# Reading a Helical Interface: A Minibinder Against an Oxidoreductase Subunit

The target is NAD(P)H-dependent oxidoreductase subunit E from Pseudomonadota.

Target sequence: MQTDQTPVAAPAVRPFDADAVRTRAEALKHLDGALMPILHDLQETYGYIDEAALPIIADVLNLTRAEVHGVVSFYHDFRRMPGGR

Starting binder sequence: QDLAEIMREVFRDSPRERRAFMKLLYEALQKGTLKKAVEAAAKELGSPKAKEFLRRFREWFANN

The two are predicted to dock like this:
Amino acid sequence: MQTDQTPVAAPAVRPFDADAVRTRAEALKHLDGALMPILHDLQETYGYIDEAALPIIADVLNLTRAEVHGVVSFYHDFRRMPGGR
Amino acid sequence: QDLAEIMREVFRDSPRERRAFMKLLYEALQKGTLKKAVEAAAKELGSPKAKEFLRRFREWFANN
């Protein structure tokens, strides 16, 4: 039987792409509380929230960078809470 | 100073209350801005530490 050569090939690193981030944020900006869905999307896509994304998100949502940084500062705690996402 | 640090300071002695507040904050953030979410979470929890966080948040928000 031919064995699956299931490589432990490292998953491809997904490089940060500012244009993609802007496009994704614009697609979600209509939602109430859009910042959280945007952060979830980036976390799922890149595996982390790149600091370079924050000014882009702030611009798309018409929020201050400080407000976006504020929510991001809580984001990882949200993911660690029992029942959190 | 960032908001996560303020949260840790205000709730340092009350980790259960911090988690309860964070859960309310998370839920409110699905529906509105950070300012509205903090205000709603603090009003719902109603505890002295939640009111203190709201006070410090307002100072932070005014300066950022």

Every structure and every outcome below is a model's prediction, and none has been tested at the bench.

## 1. Y26→F

Y26 sits in the binder's second helix, and this mutation removes only its hydroxyl group. The design is predicted to bind worse than the parent sequence, which stays as it was. Y26 rests against M36 and F78 of the target. F26 keeps both and adds F74 and Y75, while binder R8 gains a salt bridge with target D77. Against that, the binder's L25 and L29 both lose F78. The loss of these neighboring contacts may outweigh the gains, though the contacts alone don't settle it.

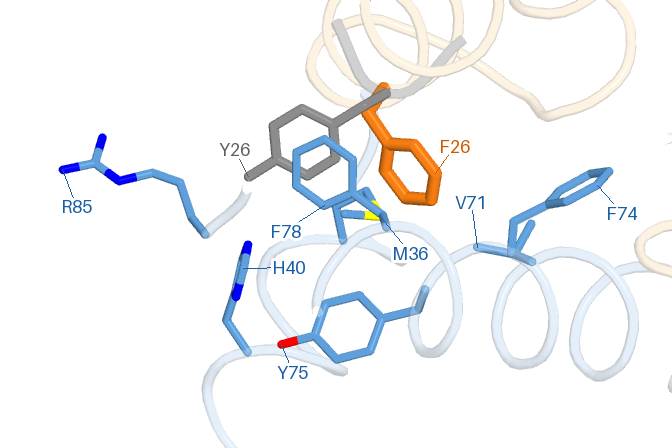
Binder Y26→F, with the old side chain in gray, the new one in orange and target residues including M36, F74, Y75 and F78 in blue. The close-ups each come from a single predicted structure, whose polar contacts are dashed; the text counts only contacts that most of the models share.

## 2. A4→L and L34→H

A4 lies in the binder's first helix and L34 in its third. With both mutations, the design is predicted to bind far worse, and the parent sequence is kept. In the parent, the backbone of A4 hydrogen-bonds to target S73, and that of L34 to target E67; the L34 side chain also covers V71. The model finds no reliable placement for the mutant, so its contacts can't be read. Histidine is more polar than leucine and probably suits V71 less well, but the two changes can't be separated.

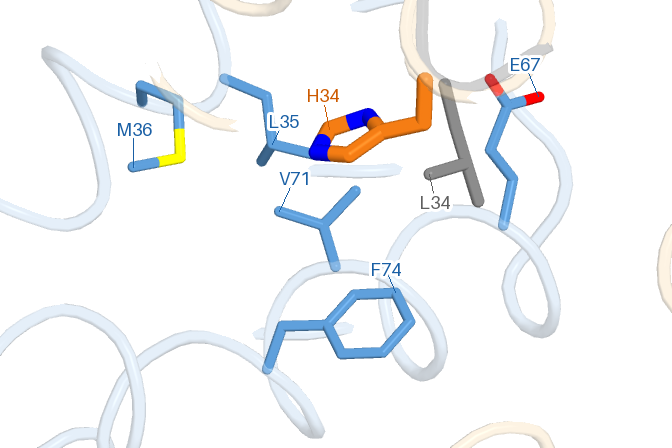
Binder L34→H, laid onto the earlier design's pose, near target residues E67, V71 and F74.

## 3. M22→L and Q30→M

Both residues belong to the second helix. This design is predicted to bind better, and it becomes the new parent sequence. M22 touches F74, F78 and M81 of the target, whereas L22 touches only D77. Q30 has just fleeting contact with D32, G33 and M36; M30 settles against M36 and P37. A plausible reason for the gain is that greasy methionine suits this nonpolar patch better than polar glutamine does, but the pair was changed together.

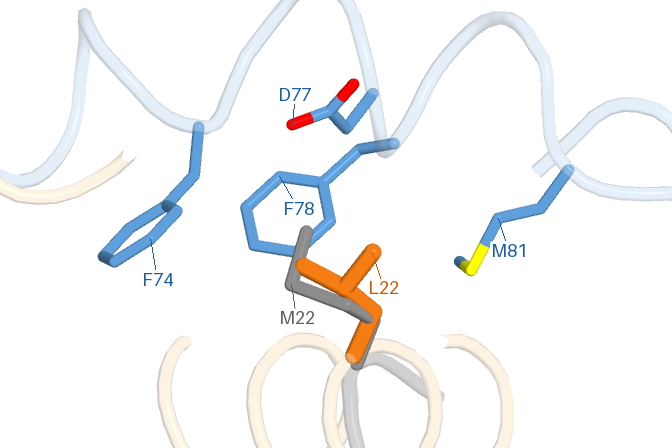
Binder M22→L beside target residues F74, D77, F78 and M81.

## 4. L29→V

L29 is in the middle of the second helix, and valine is a slightly shorter version of the same greasy side chain. The design is nonetheless predicted to destabilize the complex severely, so the mutation is dropped. In the parent sequence L29 reaches three target residues, M36, V71 and F78. With valine, the model no longer places the binder with confidence. The likeliest reading is that the smaller side chain fills this spot poorly.

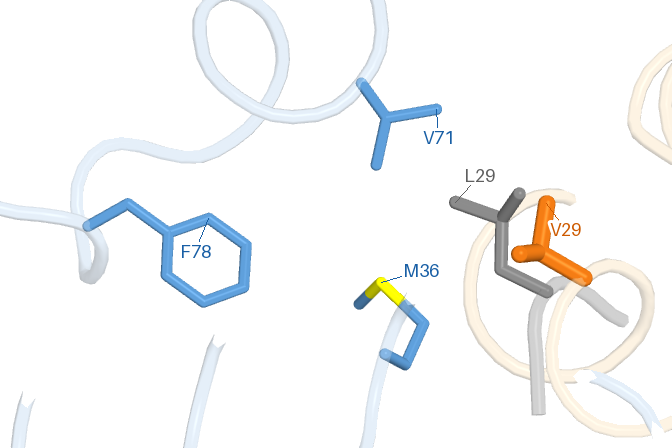
Binder L29→V among target residues M36, V71 and F78.

## 5. K23→E and L34→S

K23 is on the second helix, L34 on the third. Together the mutations give a design predicted to bind worse, and the parent sequence stands. E23 lies against target M81, which K23 only grazes. L34 covers E67, G70 and V71 of the target; S34 hydrogen-bonds to E67 through both backbone and side chain but loses G70 and V71. Binder F53 picks up F74. Serine's new hydrogen bond perhaps doesn't repay the lost greasy contact, although the charge reversal at position 23 may also contribute.

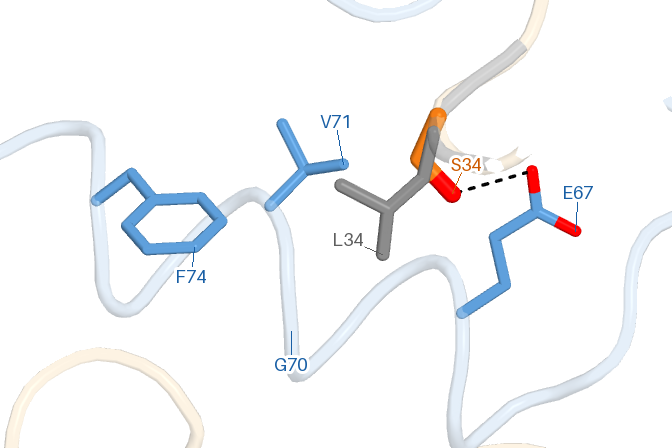
Binder L34→S facing target residues E67, G70, V71 and F74.

## 6. L3→Y, L29→V and L34→M

These three mutations fall on the first, second and third helices. The design is predicted to bind far worse and is set aside. In the parent sequence L3 lies on target G70 and F74, L29 on M36, V71 and F78, and L34 on E67, G70 and V71. None of the new side chains has a dependable predicted position. Valine at 29 is already predicted to be very damaging by itself, so this result says little about tyrosine at 3 or methionine at 34.

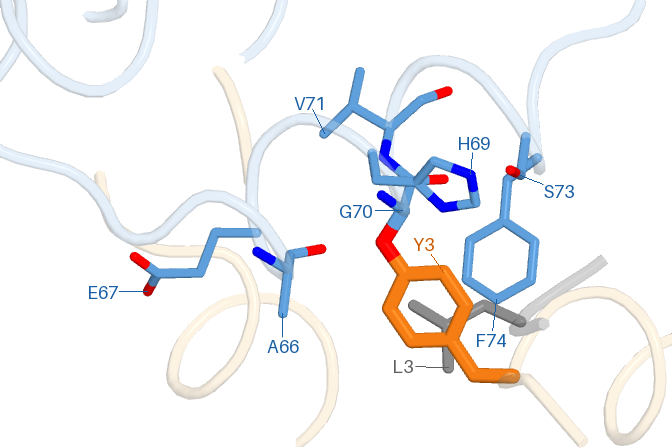
Binder L3→Y near target residues A66, G70, S73 and F74.

## 7. L22→I and K23→T

These neighbors sit on the second helix. The design carrying both is predicted to bind worse, leaving the parent sequence in place. I22 keeps the contact with target D77 and adds F78 and M81, and T23 now rests on M81 as well. The one recorded loss is farther away, where binder W60 comes off target G70. Local contacts improve while the prediction declines, so they don't explain this result.

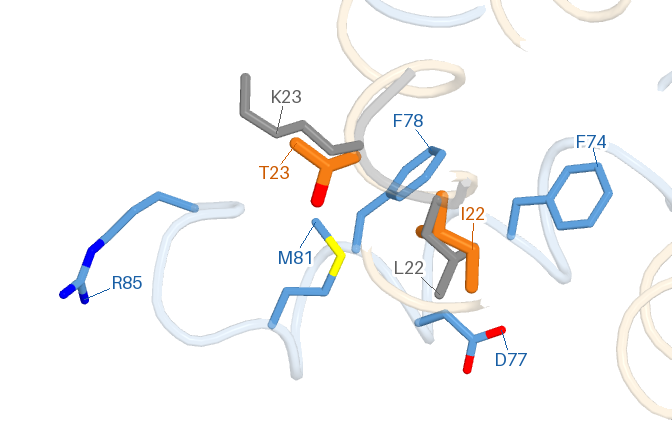
Binder L22→I and K23→T around target residues D77, F78 and M81.

## 8. L25→K

L25 is a second-helix residue, and lysine brings a positive charge to its position. The design is predicted to destabilize the complex strongly, and the parent sequence is retained. L25 presses against two aromatic residues of the target, F74 and F78. Once lysine replaces it, no trustworthy placement emerges. A charged side chain is probably a poor partner for this greasy, aromatic surface.

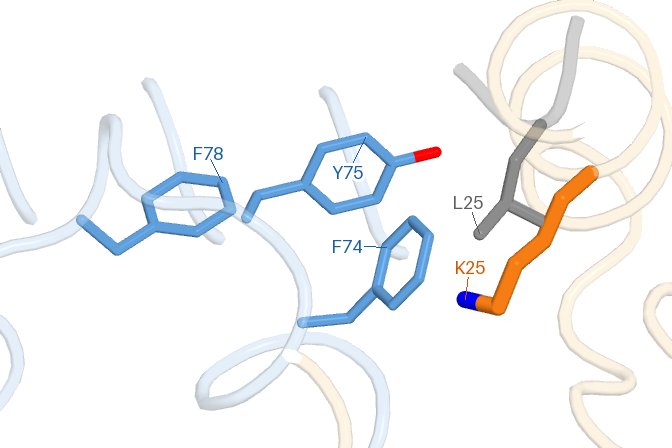
Binder L25→K next to target residues F74, Y75 and F78.

## 9. L3→A, L25→F and L29→I

One mutation is in the first helix and two are in the second, and all the new residues are nonpolar. The design is predicted to bind far worse, so none is carried forward. The three leucines meet the target at G70 and F74 (L3), F74 and F78 (L25), and M36, V71 and F78 (L29). The model can't place their replacements reliably. Being greasy is evidently not sufficient here; changes in size and shape may be to blame, but the trio hides which one matters.

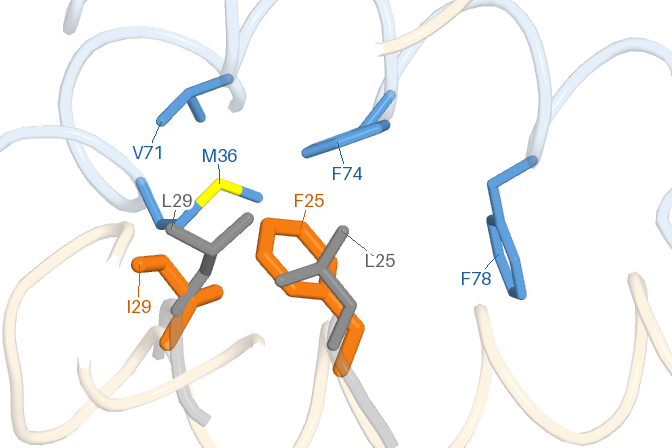
Binder L25→F and L29→I among target residues M36, V71, F74 and F78.

## 10. K23→M

This single mutation on the second helix swaps a positive charge for a greasy side chain. The design is predicted to bind about as well as the parent sequence, which is therefore kept. K23 makes only slight contact with target M81, while M23 lies firmly against it. The added contact brings no predicted benefit, which suggests that this position matters little to the complex.

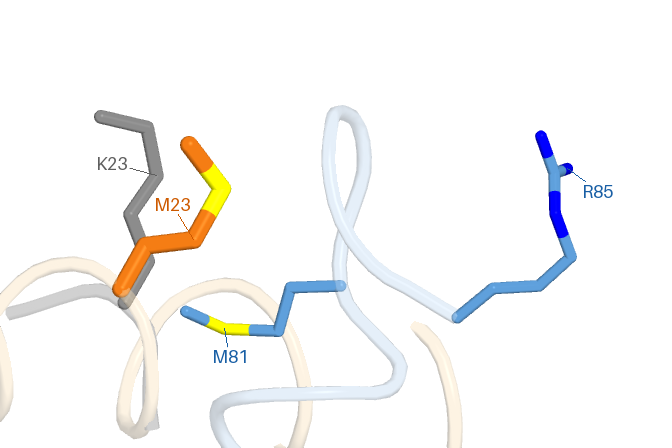
Binder K23→M near target residues M81 and R85.

## 11. L29→T and T33→R

L29 is in the second helix, and T33 is in the loop that follows it. The design is predicted to bind far worse, and both mutations are discarded. T29 loses the firm contacts with target M36, V71 and F78, keeping only a light touch on G33 and V71. R33 stays just as loosely associated with E67 as T33 was. Elsewhere, binder L22 and Y26 form backbone hydrogen bonds to target Y75, but L25 and Y26 lose F78. Threonine is smaller and more polar than leucine, which probably explains much of the harm.

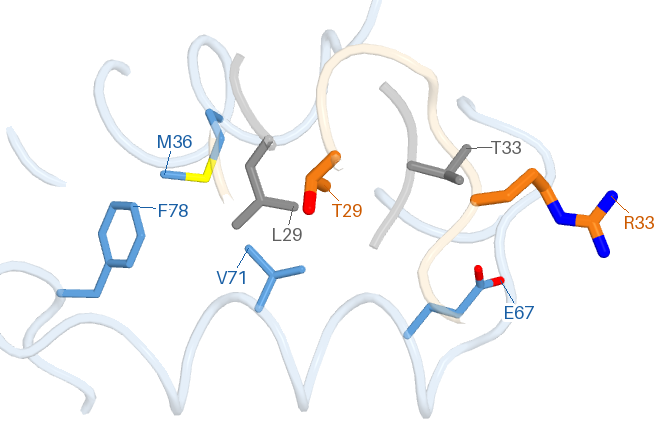
Binder L29→T and T33→R by target residues M36, E67, V71 and F78.

## 12. A4→I and F53→P

A4 belongs to the first helix and F53 to the fourth. With both changed, the design is predicted to destabilize the complex greatly, and the parent sequence remains. A4 touches target S73 and hydrogen-bonds to it through its backbone; F53 only brushes F74. The mutant has no dependable pose. Proline commonly disrupts helices, so it may be responsible, but the bulkier isoleucine can't be cleared.

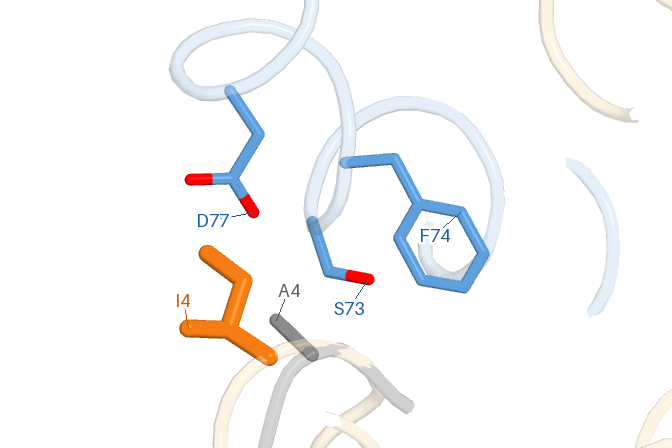
Binder A4→I, laid onto the earlier design's pose, beside target residues S73, F74 and D77.

## 13. A4→V, L22→W and L34→M

The mutations are spread over the first three helices. This design is predicted to bind far worse, so the parent sequence holds. Yet contacts multiply: V4 touches S73, F74 and D77 of the target, and W22 reaches F74, D77, F78 and M81. M34 gains F74 and a backbone hydrogen bond to E67 but gives up G70. The backbone hydrogen bond from position 4 to S73 disappears, binder L25 loses F78 and W60 loses G70. Bulky tryptophan may disturb its neighbors, though the bundle leaves this open.

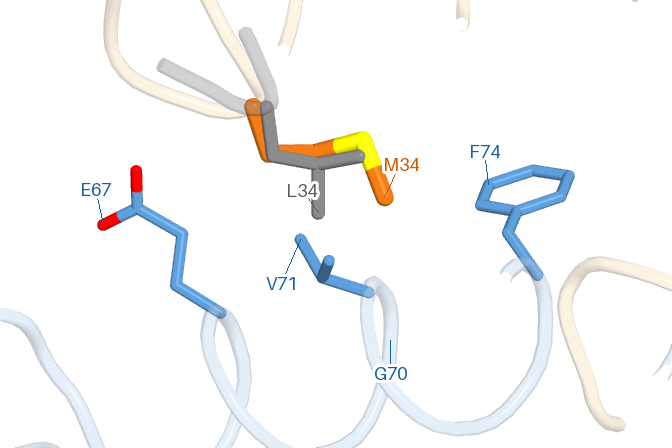
Binder L34→M over target residues E67, G70, V71 and F74.

## 14. A4→N and L22→M

The first mutation is in helix one; the second restores the starting residue in helix two. The design is predicted to bind about the same, and the parent sequence is unchanged. N4 replaces the backbone hydrogen bond to target S73 with one from its side chain to the backbone of S73, and it also meets F74. M22 exchanges D77 for F74 and Y75. Binder L25, Y26 and L29 all lose F78, while Y26 and L29 gain Y75. The gains and losses seem to balance.

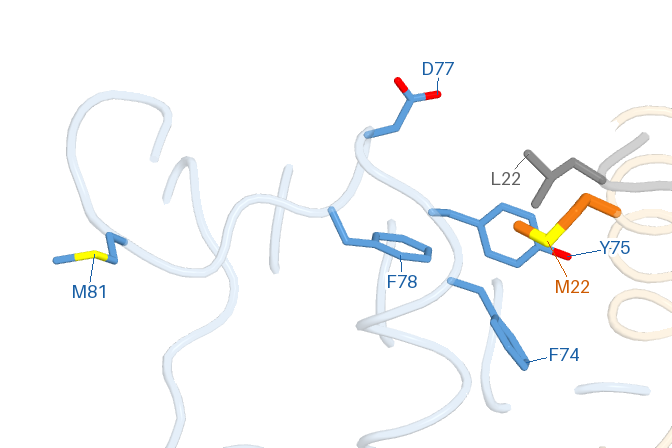
Binder L22→M near target residues F74, Y75, D77 and F78.

## 15. L3→V, A4→N and L22→M

This design repeats the previous pair and adds L3→V in the first helix. It is predicted to bind better, and all three mutations enter the new parent sequence. V3 holds the same target residues as L3, G70 and F74. N4 and M22 make the contacts just described, and binder N64 gains a backbone hydrogen bond to target T64, while W60 loses G70. Since the pair alone changes little, V3 appears to supply the difference; its unchanged contacts don't show how.

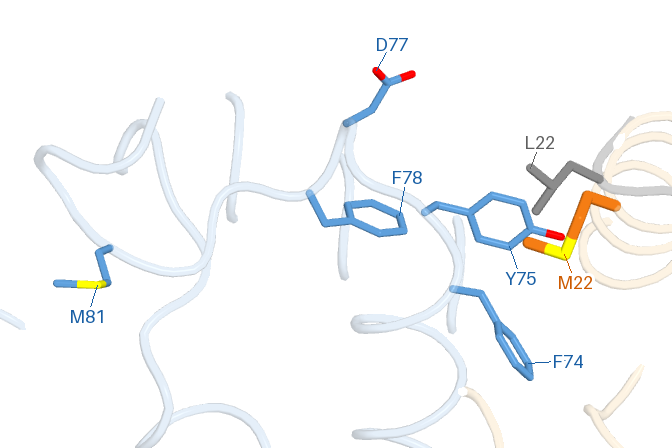
Binder L22→M, in the design that also carries L3→V and A4→N, near target residues F74, Y75, D77 and F78.

## 16. A28→N

A28 is in the second helix, where it has no lasting contact with the target. The design is predicted to stabilize the complex relative to the parent sequence, which it replaces. N28 doesn't touch the target either. The changes lie elsewhere: binder M30 gains P37, L34 gains G70 and F61 gains A66, while N64 loses its contacts with T64 and A66. The effect must be indirect, and the contacts don't reveal its cause.

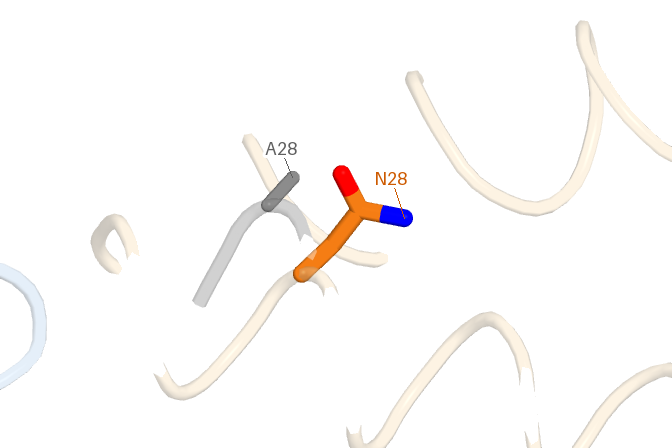
Binder A28→N, with no target residue close enough to be drawn.

## 17. L29→S

This mutation puts a small, polar side chain in the middle of the second helix. The design is predicted to bind far worse, and the parent sequence keeps its leucine. L29 touches M36, V71 and F78 of the target; with serine, the model offers no pose worth interpreting. Serine is probably both too small and too polar to replace leucine against these nonpolar residues.

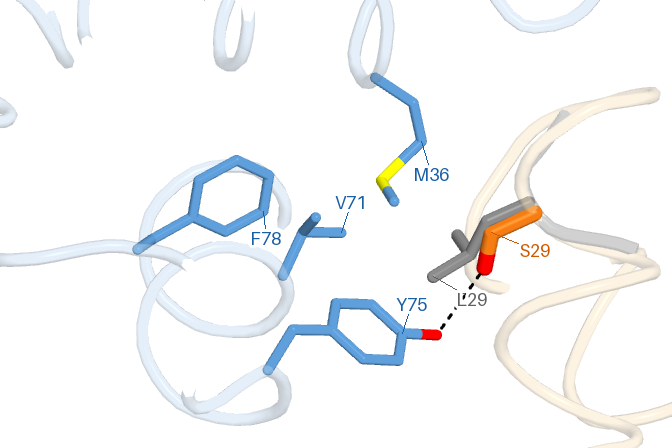
Binder L29→S around target residues M36, V71, Y75 and F78.

## 18. M7→D, K23→L and F61→M

These mutations lie in the first, second and fourth helices. The design is predicted to destabilize the complex severely, and none is kept. In the parent sequence M7 rests on target F74, K23 on M81, and F61 on A66 and E67. The mutant's placement is too uncertain to compare. A negative charge facing F74 is a likely source of trouble, but the three changes can't be told apart.

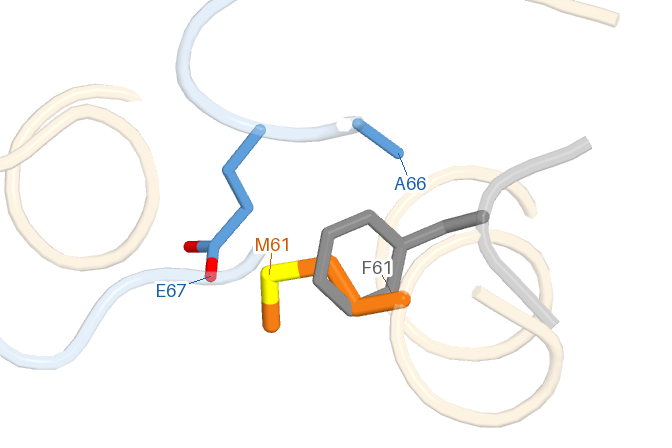
Binder F61→M near target residues A66 and E67.

## The final design

The best design is the parent sequence carried out of design 16. It differs from the start by L3→V, A4→N, A28→N and Q30→M, and is predicted to bind far better.

Final binder sequence: QDVNEIMREVFRDSPRERRAFMKLLYENLMKGTLKKAVEAAAKELGSPKAKEFLRRFREWFANN

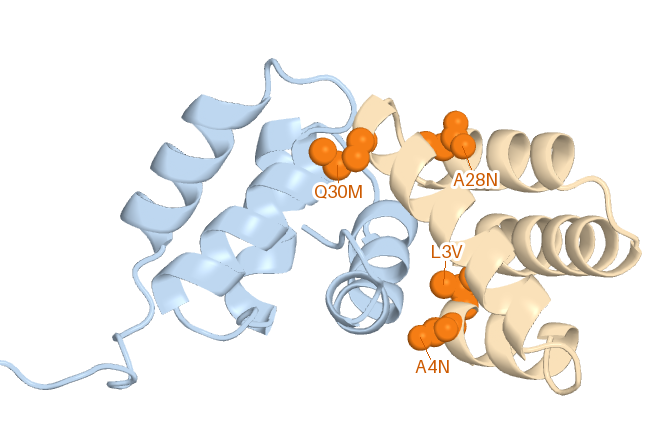
The whole final complex, with the target in pale blue, the binder in pale orange and the side chains that differ from the start as orange spheres.

## What this target wants from a binder

The predictions favor a greasy second helix lying against target M36, V71, F74 and F78. Binder position 29 is the most demanding: valine and serine are each very damaging alone, and threonine and isoleucine fail in combinations, so leucine is the safe choice. Position 25 also favors leucine. Lysine is strongly disfavored there, and phenylalanine fails only in a bundle. Position 26 favors tyrosine over phenylalanine; in the final design its side chain hydrogen-bonds to the backbone of target R85.

Methionine at position 30 suits M36 and P37, and it probably accounts for the gain in design 3, since position 22 later returns to methionine without apparent cost. Position 23 is tolerant, at least of methionine.

On the first helix, position 3 favors a modest greasy side chain such as valine. Position 4 accepts asparagine, whose side chain can hydrogen-bond to the backbone of S73, while leucine, isoleucine and valine appear only in failing combinations. On the third helix, leucine at 34 remains the best-supported choice over G70 and V71, though no replacement was tried alone.

What to avoid, above all, is a charged or shortened side chain where leucine meets the greasy patch. Extra contacts are no guarantee either: design 13 gains several and is still predicted to bind far worse, while A28→N helps without touching the target.